# Design review: a nanobody against an archaeal queuine tRNA-ribosyltransferase

The starting design is a 114-residue nanobody set against a largely basic surface of queuine tRNA-ribosyltransferase, possibly a single domain of it, from a Nitrososphaerales archaeon. All structures here, and all verdicts on binding, come from computation rather than measurement.

Target sequence: MLDYVFGAGVSQALEGREVSIECSKKTGRIKHIYVDGKILATLRPDGGLALTLHGARALLNSKAFRENCVIVSEEAEEAARAGKSIFAKHVIKAGRRIRPGSEVAVLNKRGELLAVGKAVLSAKMMKVFECGVAVKVRTGNA

Starting design: DVQLQESGGGLVQAGGSLRLSCAASGSTFDDFIVGWWRQAPGKEREFVARIFDGDDTYLADSVKGRFTISIDSAENTLALQMNRLKPEDTAVYYCFAYGYHDYWGQGTQVTVSS

Structure prediction before any mutation:
């Protein structure tokens, strides 16, 4: 599932870690994915994954996962950590797998994790647009 | 776990060059966002450079054009080539790797005399 959502090879970031899956007892569908006893991601009703900050850090051990990352300028760092939306004008680089609705990790220029959230724009549109929201942050790394 | 060890520090005259190296045990640098921070006496740590995906580099403005960061995948080493060194480059230089955990080396001293 992780490789399907985030790209081939992403699940390799979890090699050697304790990984478990919690399923709904009622439906049998995946509900949560855990790594080392903490929630990595939650399955959304629409079939997407909602990453936790812990999950994003775990997946950053994978070169492949970086195509799901957005790098933002210093001006957006405080807002991202506070859980506020990221504007397209502040996106410096966007991973090639990013489409509207993609789950993304938000990094600063130094590579530090700032937030996780959902892309509003594709990677290409983030680089072209000078206005509007690029990422709706769900959780900031205050 | 990953352990990082820096080498290549030393004393050099202003205008000179040094090449720092960082060796990793327990994993490869290709799996991490890796780079260098430095700390001068009595100051907070200062970002120097990082490399992403083996070739996507970012350097601090204070060292841009003078320093080059690279990974040798075959040797599994991270390098910082420092040219045209200035006295203000004097610091302990720390190798870092960001991933599941943040990993740091113990540091190597660089001293640039005028």
């Amino acid at each position: 599932m992780l490789d399907y959502v985030f790209g081939a090879g992403v699940s390799q970031a979890l090699e050697g870690r304790e990984v478990s899956i919690e399923c709904s007892k009622k439906t049998g569908r995946i509900k949560h994915i855990y790594v080392d006893g903490k929630i990595l991601a939650t399955l959304r009703p629409d079939g997407g994954l909602a990453l936790t900050l812990h999950g994003a850090r775990a997946l950053l051990n994978s070169k492949a996962f970086r195509e799901n990352c957005v790098i933002v300028s210093e001006e957006a760092e405080e807002a991202a950590r506070a859980g506020k939306s990221i504007f397209a004008k502040h996106v410096i680089k966007a991973g090639r797998r990013i489409r509207p609705g993609s789950e993304v990790a938000v990094l600063n220029k130094r590579g530090e994790l700032l937030a996780v959230g959902k892309a509003v724009l594709s990677a290409k549109m983030m680089k072209v647009f000078e206005c509007g929201v690029a990422v709706k942050v769900r959780t900031g790394n205050a | 776990d990953v352990q990082l060890q820096e080498s290549g520090g030393g004393l050099v005259q202003a205008g000179g060059s040094l090449r720092l190296s960082c060796a990793a045990s327990g994993s490869t640098f290709d799996d991490f966002i890796v780079g260098w921070w430095r700390q001068a006496p009595g100051k907070e740590r200062e970002f120097v450079a990082r490399i992403f995906d083996g070739d996507d580099t970012y350097l601090a403005d204070s060292v841009k054009g003078r320093f080059t960061i690279s990974i040798d995948s075959a040797e599994n080493t991270l390098a910082l080539q420092m040219n045209r060194l200035k006295p203000e480059d004097t610091a302990v230089y720390y190798c870092f790797a960001y991933g599941y955990h943040d990993y740091w080396g113990q540091g190597t001293q660089v001293t640039v005399s005028s």

Numbering is sequential along each chain, not by an antibody scheme. In CDR3, Tyr100 lies against the target's Arg17, His54 and Ala58, while Asp102 pairs with its Arg57. CDR1 and CDR2 meet the target's Arg66, and Phe52 also reaches its Ile71. The binder's Trp37, Phe47, Arg50, Tyr58 and Tyr98 gather around the target loop from Lys109 to Glu112.

Each candidate is made from, and compared with, the best so far, called the working design. Mutated residues are always the binder's, and the residues they contact are the target's.

## CDR2 and CDR3 along the basic surface

The first candidate changes aspartate 53 to arginine and glycine 99 to leucine. Asp53 rests on Lys63 and forms a salt bridge with Arg66, while Gly99 grazes Arg57 and Asn61. For this pair, the model expects binding to fall sharply. No reliable placement emerges, but an arginine beside two basic residues could be repelled, and leucine may crowd the glycine's space.

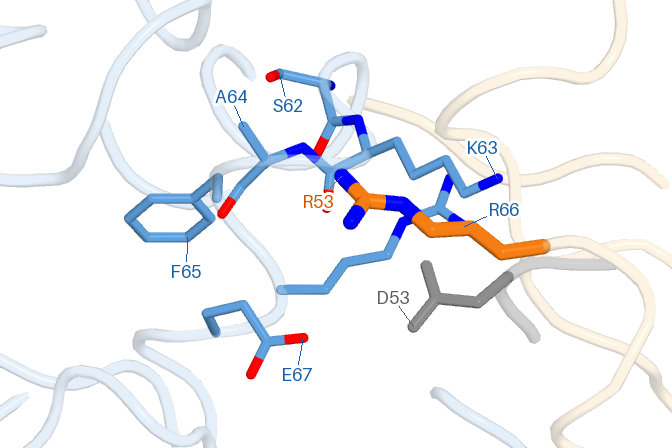
Aspartate 53 to arginine, overlaid on the earlier pose near Lys63 and Arg66, with the old side chain gray, the new one orange and target residues blue. Each close-up shows one of several predicted models, with close polar atoms joined by dashes; a bond that most other predictions lack is treated as absent in the text.

Next come tyrosine 58 to tryptophan and glycine 99 to aspartate. Tyr58 lies against Lys109, and Gly99 is at the edge of Arg57. In the prediction, these mutations appear to impair binding severely. The pose is uncertain, so bulk at either position is only a possible cause.

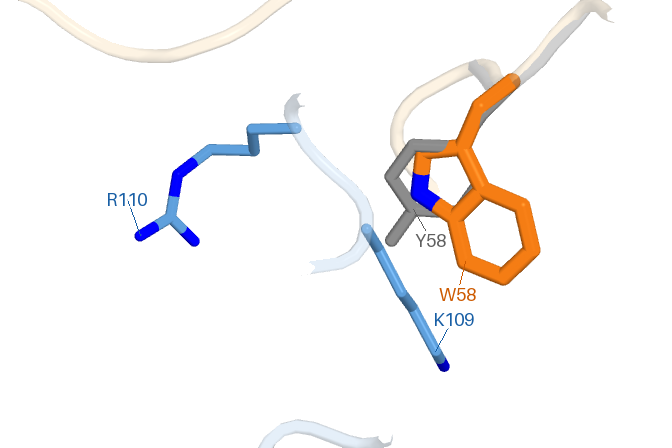
Tyrosine 58 to tryptophan, overlaid on the earlier pose beside Lys109 and Arg110.

Another candidate takes tyrosine 58 to valine and tyrosine 103 to valine, replacing the ring on Lys109 and one that brushes Arg17. In predicted binding, it is far inferior to the working design. Its contacts cannot be read, though valine may be too short to cover the lysine.

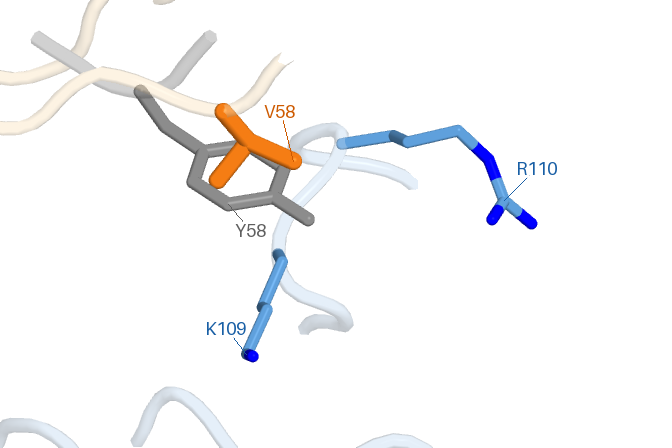
Tyrosine 58 to valine near Lys109 and Arg110.

Glycine 99 to valine comes with tyrosine 100 to alanine. Beside the lightly engaged glycine, Tyr100 packs against Arg17, His54 and Ala58, hydrogen-bonds to Asp36, and bonds to Asn61 through its backbone. With these mutations, the modelled binder holds the target much less firmly. It finds no dependable position, plausibly because alanine supplies neither ring nor hydroxyl.

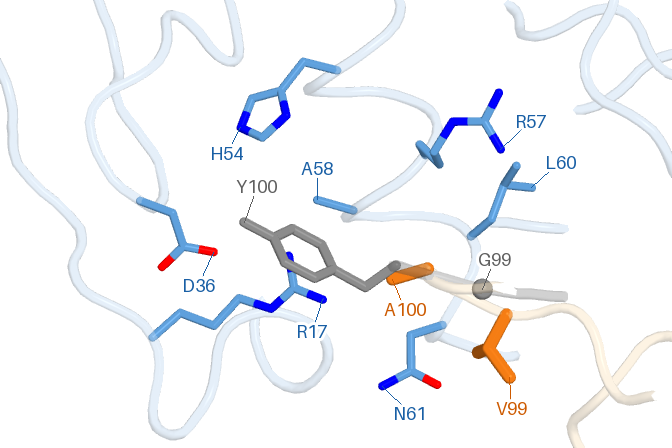
Tyrosine 100 to alanine and glycine 99 to valine among Arg17, Asp36, His54, Arg57 and Asn61.

## The Arg66 patch and the surrounding contacts

Here the mutations are phenylalanine 32 to tyrosine and phenylalanine 52 to tyrosine. Phe32 makes a backbone hydrogen bond with Arg66, and Phe52 sits on Arg66 and Ile71. From what the model says, the pair likely diminishes binding. The arrangement is unresolved, although a hydroxyl could be unwelcome near the nonpolar Ile71.

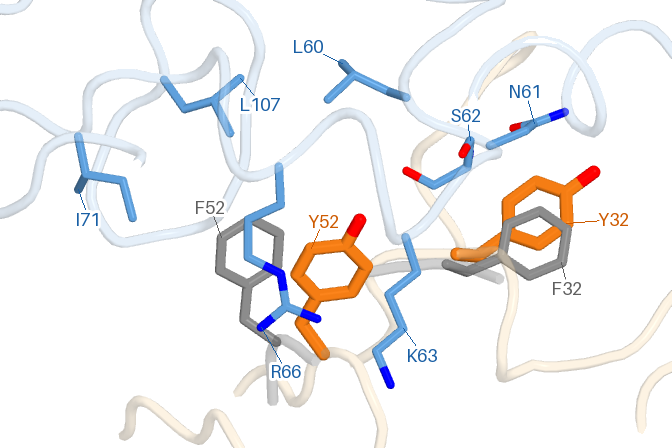
Phenylalanines 52 and 32 to tyrosine near Asn61, Arg66, Ile71 and Leu107.

Aspartate 56 to asparagine is paired with tyrosine 103 to phenylalanine. Asp56 forms a salt bridge with Lys93, whereas Tyr103 only skims Arg17. The model expects binding to drop steeply. It offers no trustworthy complex, but losing the charge opposite Lys93 is a reasonable suspect.

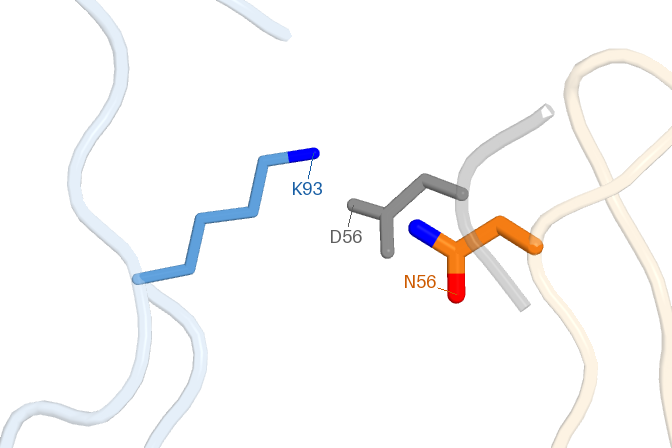
Aspartate 56 to asparagine beside Lys93.

The following candidate changes tyrosine 100 to tryptophan and aspartate 102 to tryptophan, replacing the partners of Asp36 and Arg57. This appears to weaken predicted binding greatly. No placement is convincing; the two large rings may fit poorly, and they supply neither the hydroxyl nor the acid.

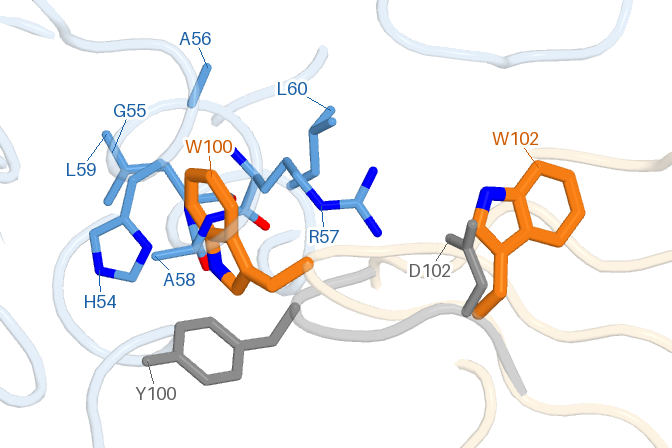
Tyrosine 100 and aspartate 102 to tryptophan, overlaid on the earlier pose near His54, Arg57 and Ala58.

Tyrosine 58 to phenylalanine and tyrosine 98 to phenylalanine remove the hydroxyls from the rings on Lys109 and on Gly111 and Glu112. As a binder, this candidate is presumably far inferior to the working design, going by the model. The pose is undetermined, and the original packing contacts do not explain so large an effect.

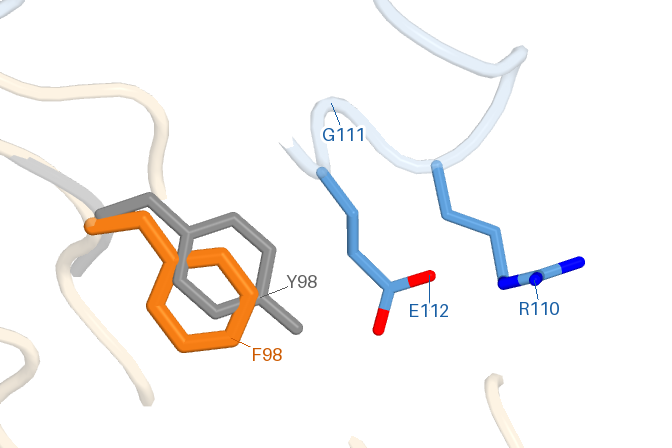
Tyrosine 98 to phenylalanine beside Arg110, Gly111 and Glu112.

Phenylalanine 32 to tyrosine returns, now with glycine 54 to proline. Phe32 has its backbone bond to Arg66, and Gly54 has no lasting target contact. With this pair, the modelled binder holds the target more firmly, and it becomes the working design. Tyr32 keeps that bond and adds packing and a hydrogen bond with Asn61. The binder's Phe52 gains a backbone bond to Arg66 and its Tyr100 packs against Asp36, while Asp53 stops packing on Lys63. Pro54 stays off the target but may stiffen CDR2, so either mutation could be responsible.

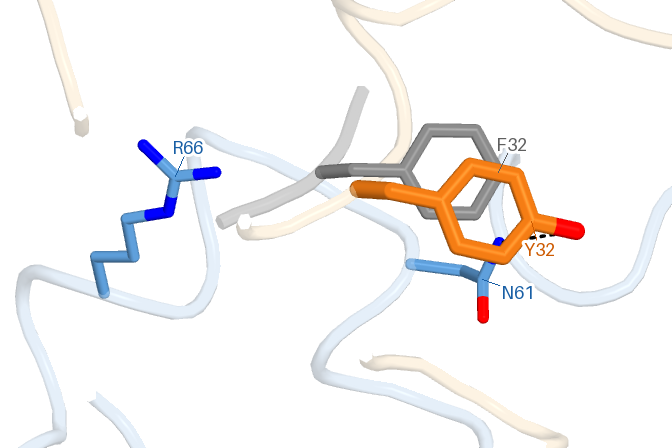
Phenylalanine 32 to tyrosine with Asn61 and Arg66.

On this background, tyrosine 58 to lysine joins tyrosine 100 to glutamine. Tyr58 covers Lys109, and Tyr100 now has hydrogen bonds to Asp36, His54, Arg57 and Asn61. By the model's account, the mutations likely diminish binding a great deal. The geometry is unclear, but lysine would face a like charge and glutamine lacks the ring's packing surface.

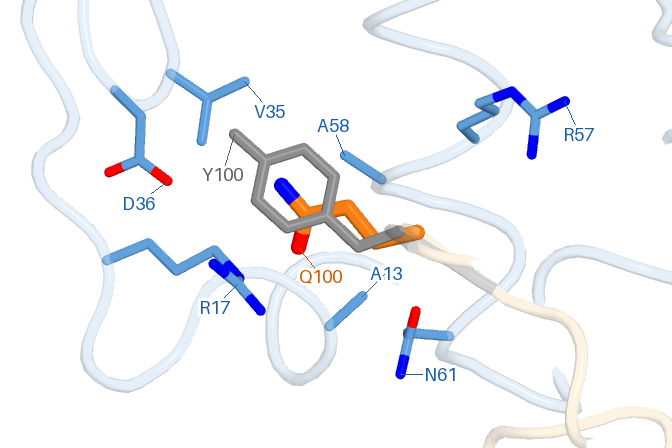
Tyrosine 100 to glutamine, overlaid on the earlier pose near Arg17, Asp36, Arg57 and Asn61.

Aspartate 56 to asparagine is then combined with phenylalanine 96 to leucine. Asp56 pairs with Lys93, and Phe96 just reaches Arg110. The model expects a large fall in binding. Again no pose is credible, and a second decline with Asn56 suggests, without proving, that the salt bridge matters.

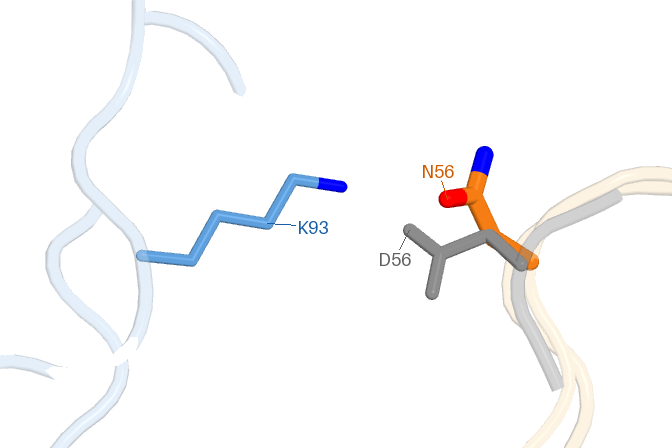
Aspartate 56 to asparagine, overlaid on the earlier pose beside Lys93.

## CDR1 and CDR2 beside Asn61 and Lys63

This candidate takes aspartate 31 to asparagine and aspartate 53 to threonine. Asp31 grazes Leu60, Asn61 and Ser62, and Asp53 now forms its salt bridge with Lys63. The pair appears to improve predicted binding, and both mutations join the working design. Asn31 makes backbone hydrogen bonds with Asn61 and Arg66, and Thr53 packs against Arg66. The binder's Phe52 extends onto Cys69 and Leu107 and its Asp56 packs against Lys93, while Ile33 and Phe52 lose touch with Gly111. A closer fit around Arg66 may outweigh the lost salt bridge, though the two mutations cannot be separated.

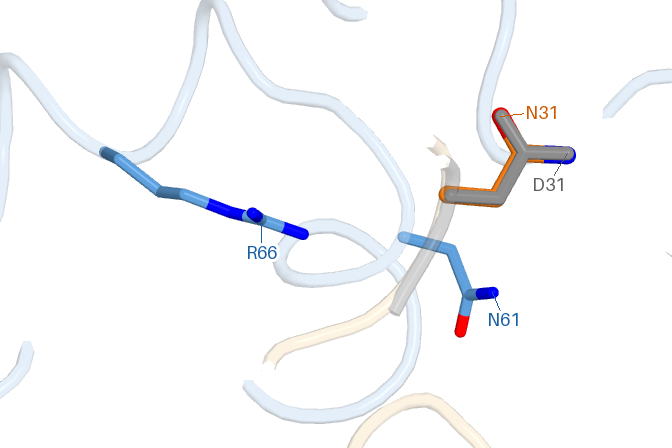
Aspartate 31 to asparagine with Asn61 and Arg66.

## The CDR3 site at Arg57 and its neighbours

Next are phenylalanine 52 to leucine and tyrosine 100 to arginine. Phe52 spans Arg66, Cys69, Ile71 and Leu107, and Tyr100 sits among Arg17, Asp36, His54 and Ala58. In computed binding, the candidate is far inferior to the working design. Leu52 retains only Arg66. Arg100 keeps its backbone bonds but loses Asp36, His54 and Ala58, and brings positive charge close to Arg17. Lost packing and repulsion probably both contribute.

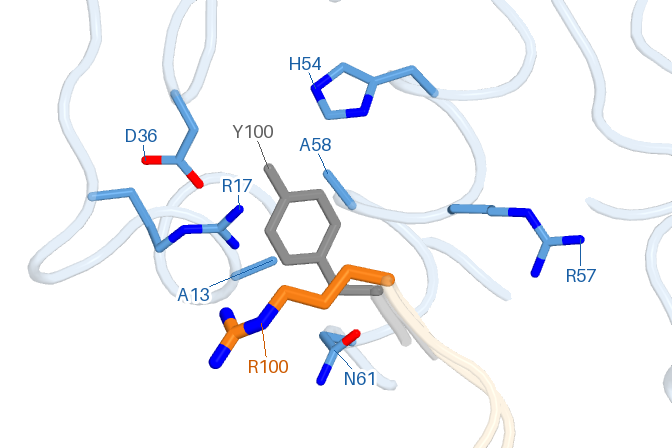
Tyrosine 100 to arginine among Arg17, Asp36, His54 and Ala58.

Proline 54 to phenylalanine accompanies glycine 99 to proline. Pro54 has no persistent contact, while Gly99 now makes a backbone hydrogen bond with Arg57. With these mutations, the modelled hold on the target is much weaker. The binder cannot be placed with assurance; proline, which restricts the backbone and lacks an amide hydrogen, may disrupt CDR3.

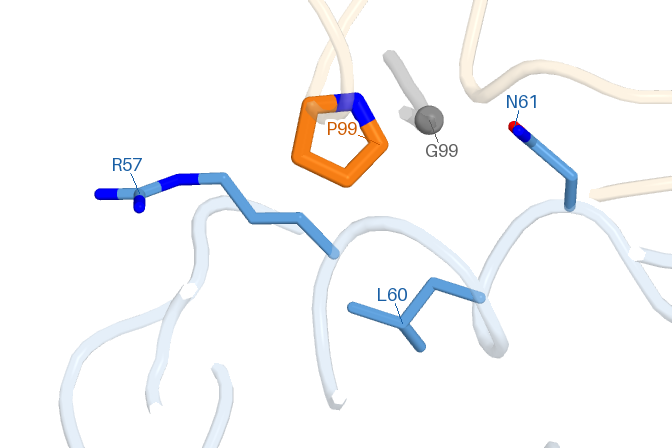
Glycine 99 to proline near Arg57, Leu60 and Asn61.

Tyrosine 32 to arginine comes with tyrosine 100 to tryptophan. Tyr32 engages Asn61 and Arg66, and Tyr100 bonds to Asp36, Arg57 and Asn61. From what the model says, binding likely suffers heavily. Arg32 hydrogen-bonds to Asn61 but loses Arg66. Trp100 reaches Leu14 and Val35 yet makes none of the tyrosine's hydrogen bonds. The binder's Asn31 loses both backbone bonds and its Phe52 leaves Cys69, though Ile33 regains Gly111. The added packing seems not to repay the lost polar contacts.

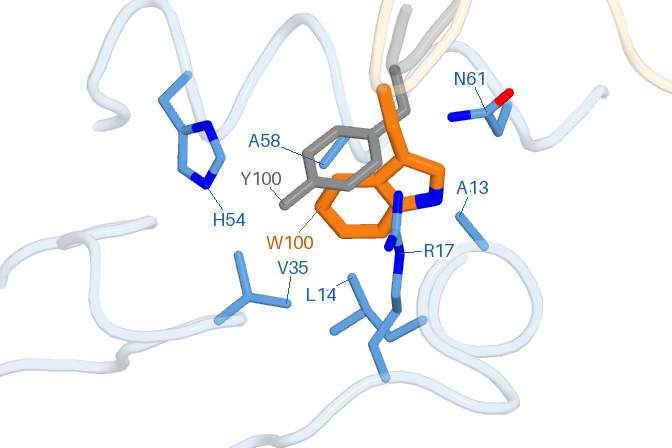
Tyrosine 100 to tryptophan among Leu14, Arg17, Val35, His54 and Ala58.

Tyrosine 98 to arginine and tyrosine 100 to leucine replace the ring on Gly111 and Glu112 and the ring bonded to Asp36. The model expects binding to fall markedly. Arg98 still touches Glu112 but sits near the like-charged Arg57. Leu100 keeps its backbone bonds while losing Asp36 and His54. In CDR1, Asn31 loses its backbone bonds and Tyr32 its packing on Asn61, which suggests the disturbance spreads beyond CDR3.

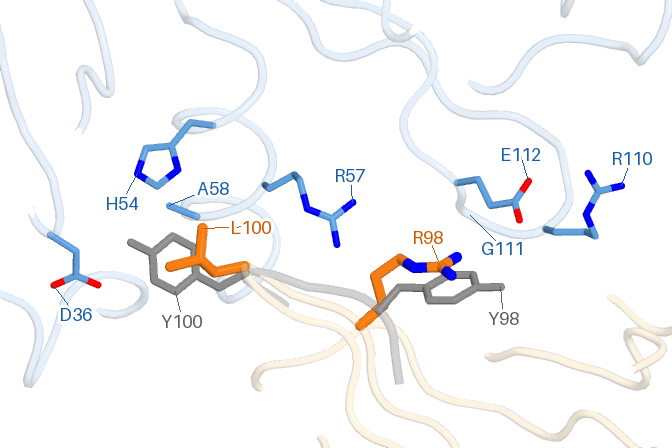
Tyrosine 100 to leucine and tyrosine 98 to arginine near Asp36, His54, Arg57, Gly111 and Glu112.

## What the target asks of a binder

The best design carries Asn31, Tyr32, Thr53 and Pro54. Its predicted binding is far better than that of the starting design, with moderate confidence in the interface.

Final design: DVQLQESGGGLVQAGGSLRLSCAASGSTFDNYIVGWWRQAPGKEREFVARIFTPDDTYLADSVKGRFTISIDSAENTLALQMNRLKPEDTAVYYCFAYGYHDYWGQGTQVTVSS

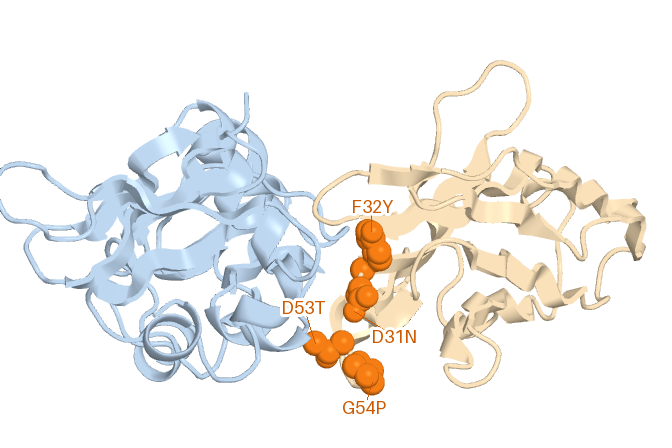
The final complex, with the target pale blue, the binder pale orange and side chains that differ from the start as orange spheres.

Every candidate carries two mutations, so preferences at single positions are inferences. The predictions favor tyrosine at binder position 100, combining ring packing with a hydrogen bond to the target's Asp36, and glycine beside it at 99. They favor phenylalanine at 52 over the target's Arg66, Cys69, Ile71 and Leu107. Around its Asn61 and Arg66, they favor neutral polar residues, namely the binder's Asn31, Tyr32 and Thr53, together with Pro54.

The favored designs keep aspartates at 56 and 102, opposite the target's Lys93 and Arg57, and tyrosines at 58 and 98 along its Lys109 to Glu112 loop. The binder's Trp37, Phe47 and Arg50 also meet that loop but are untested. The predictions argue against adding arginine or lysine opposite this basic surface, placing a side chain at 99, or trading the interface tyrosines for other residues, even aromatic ones.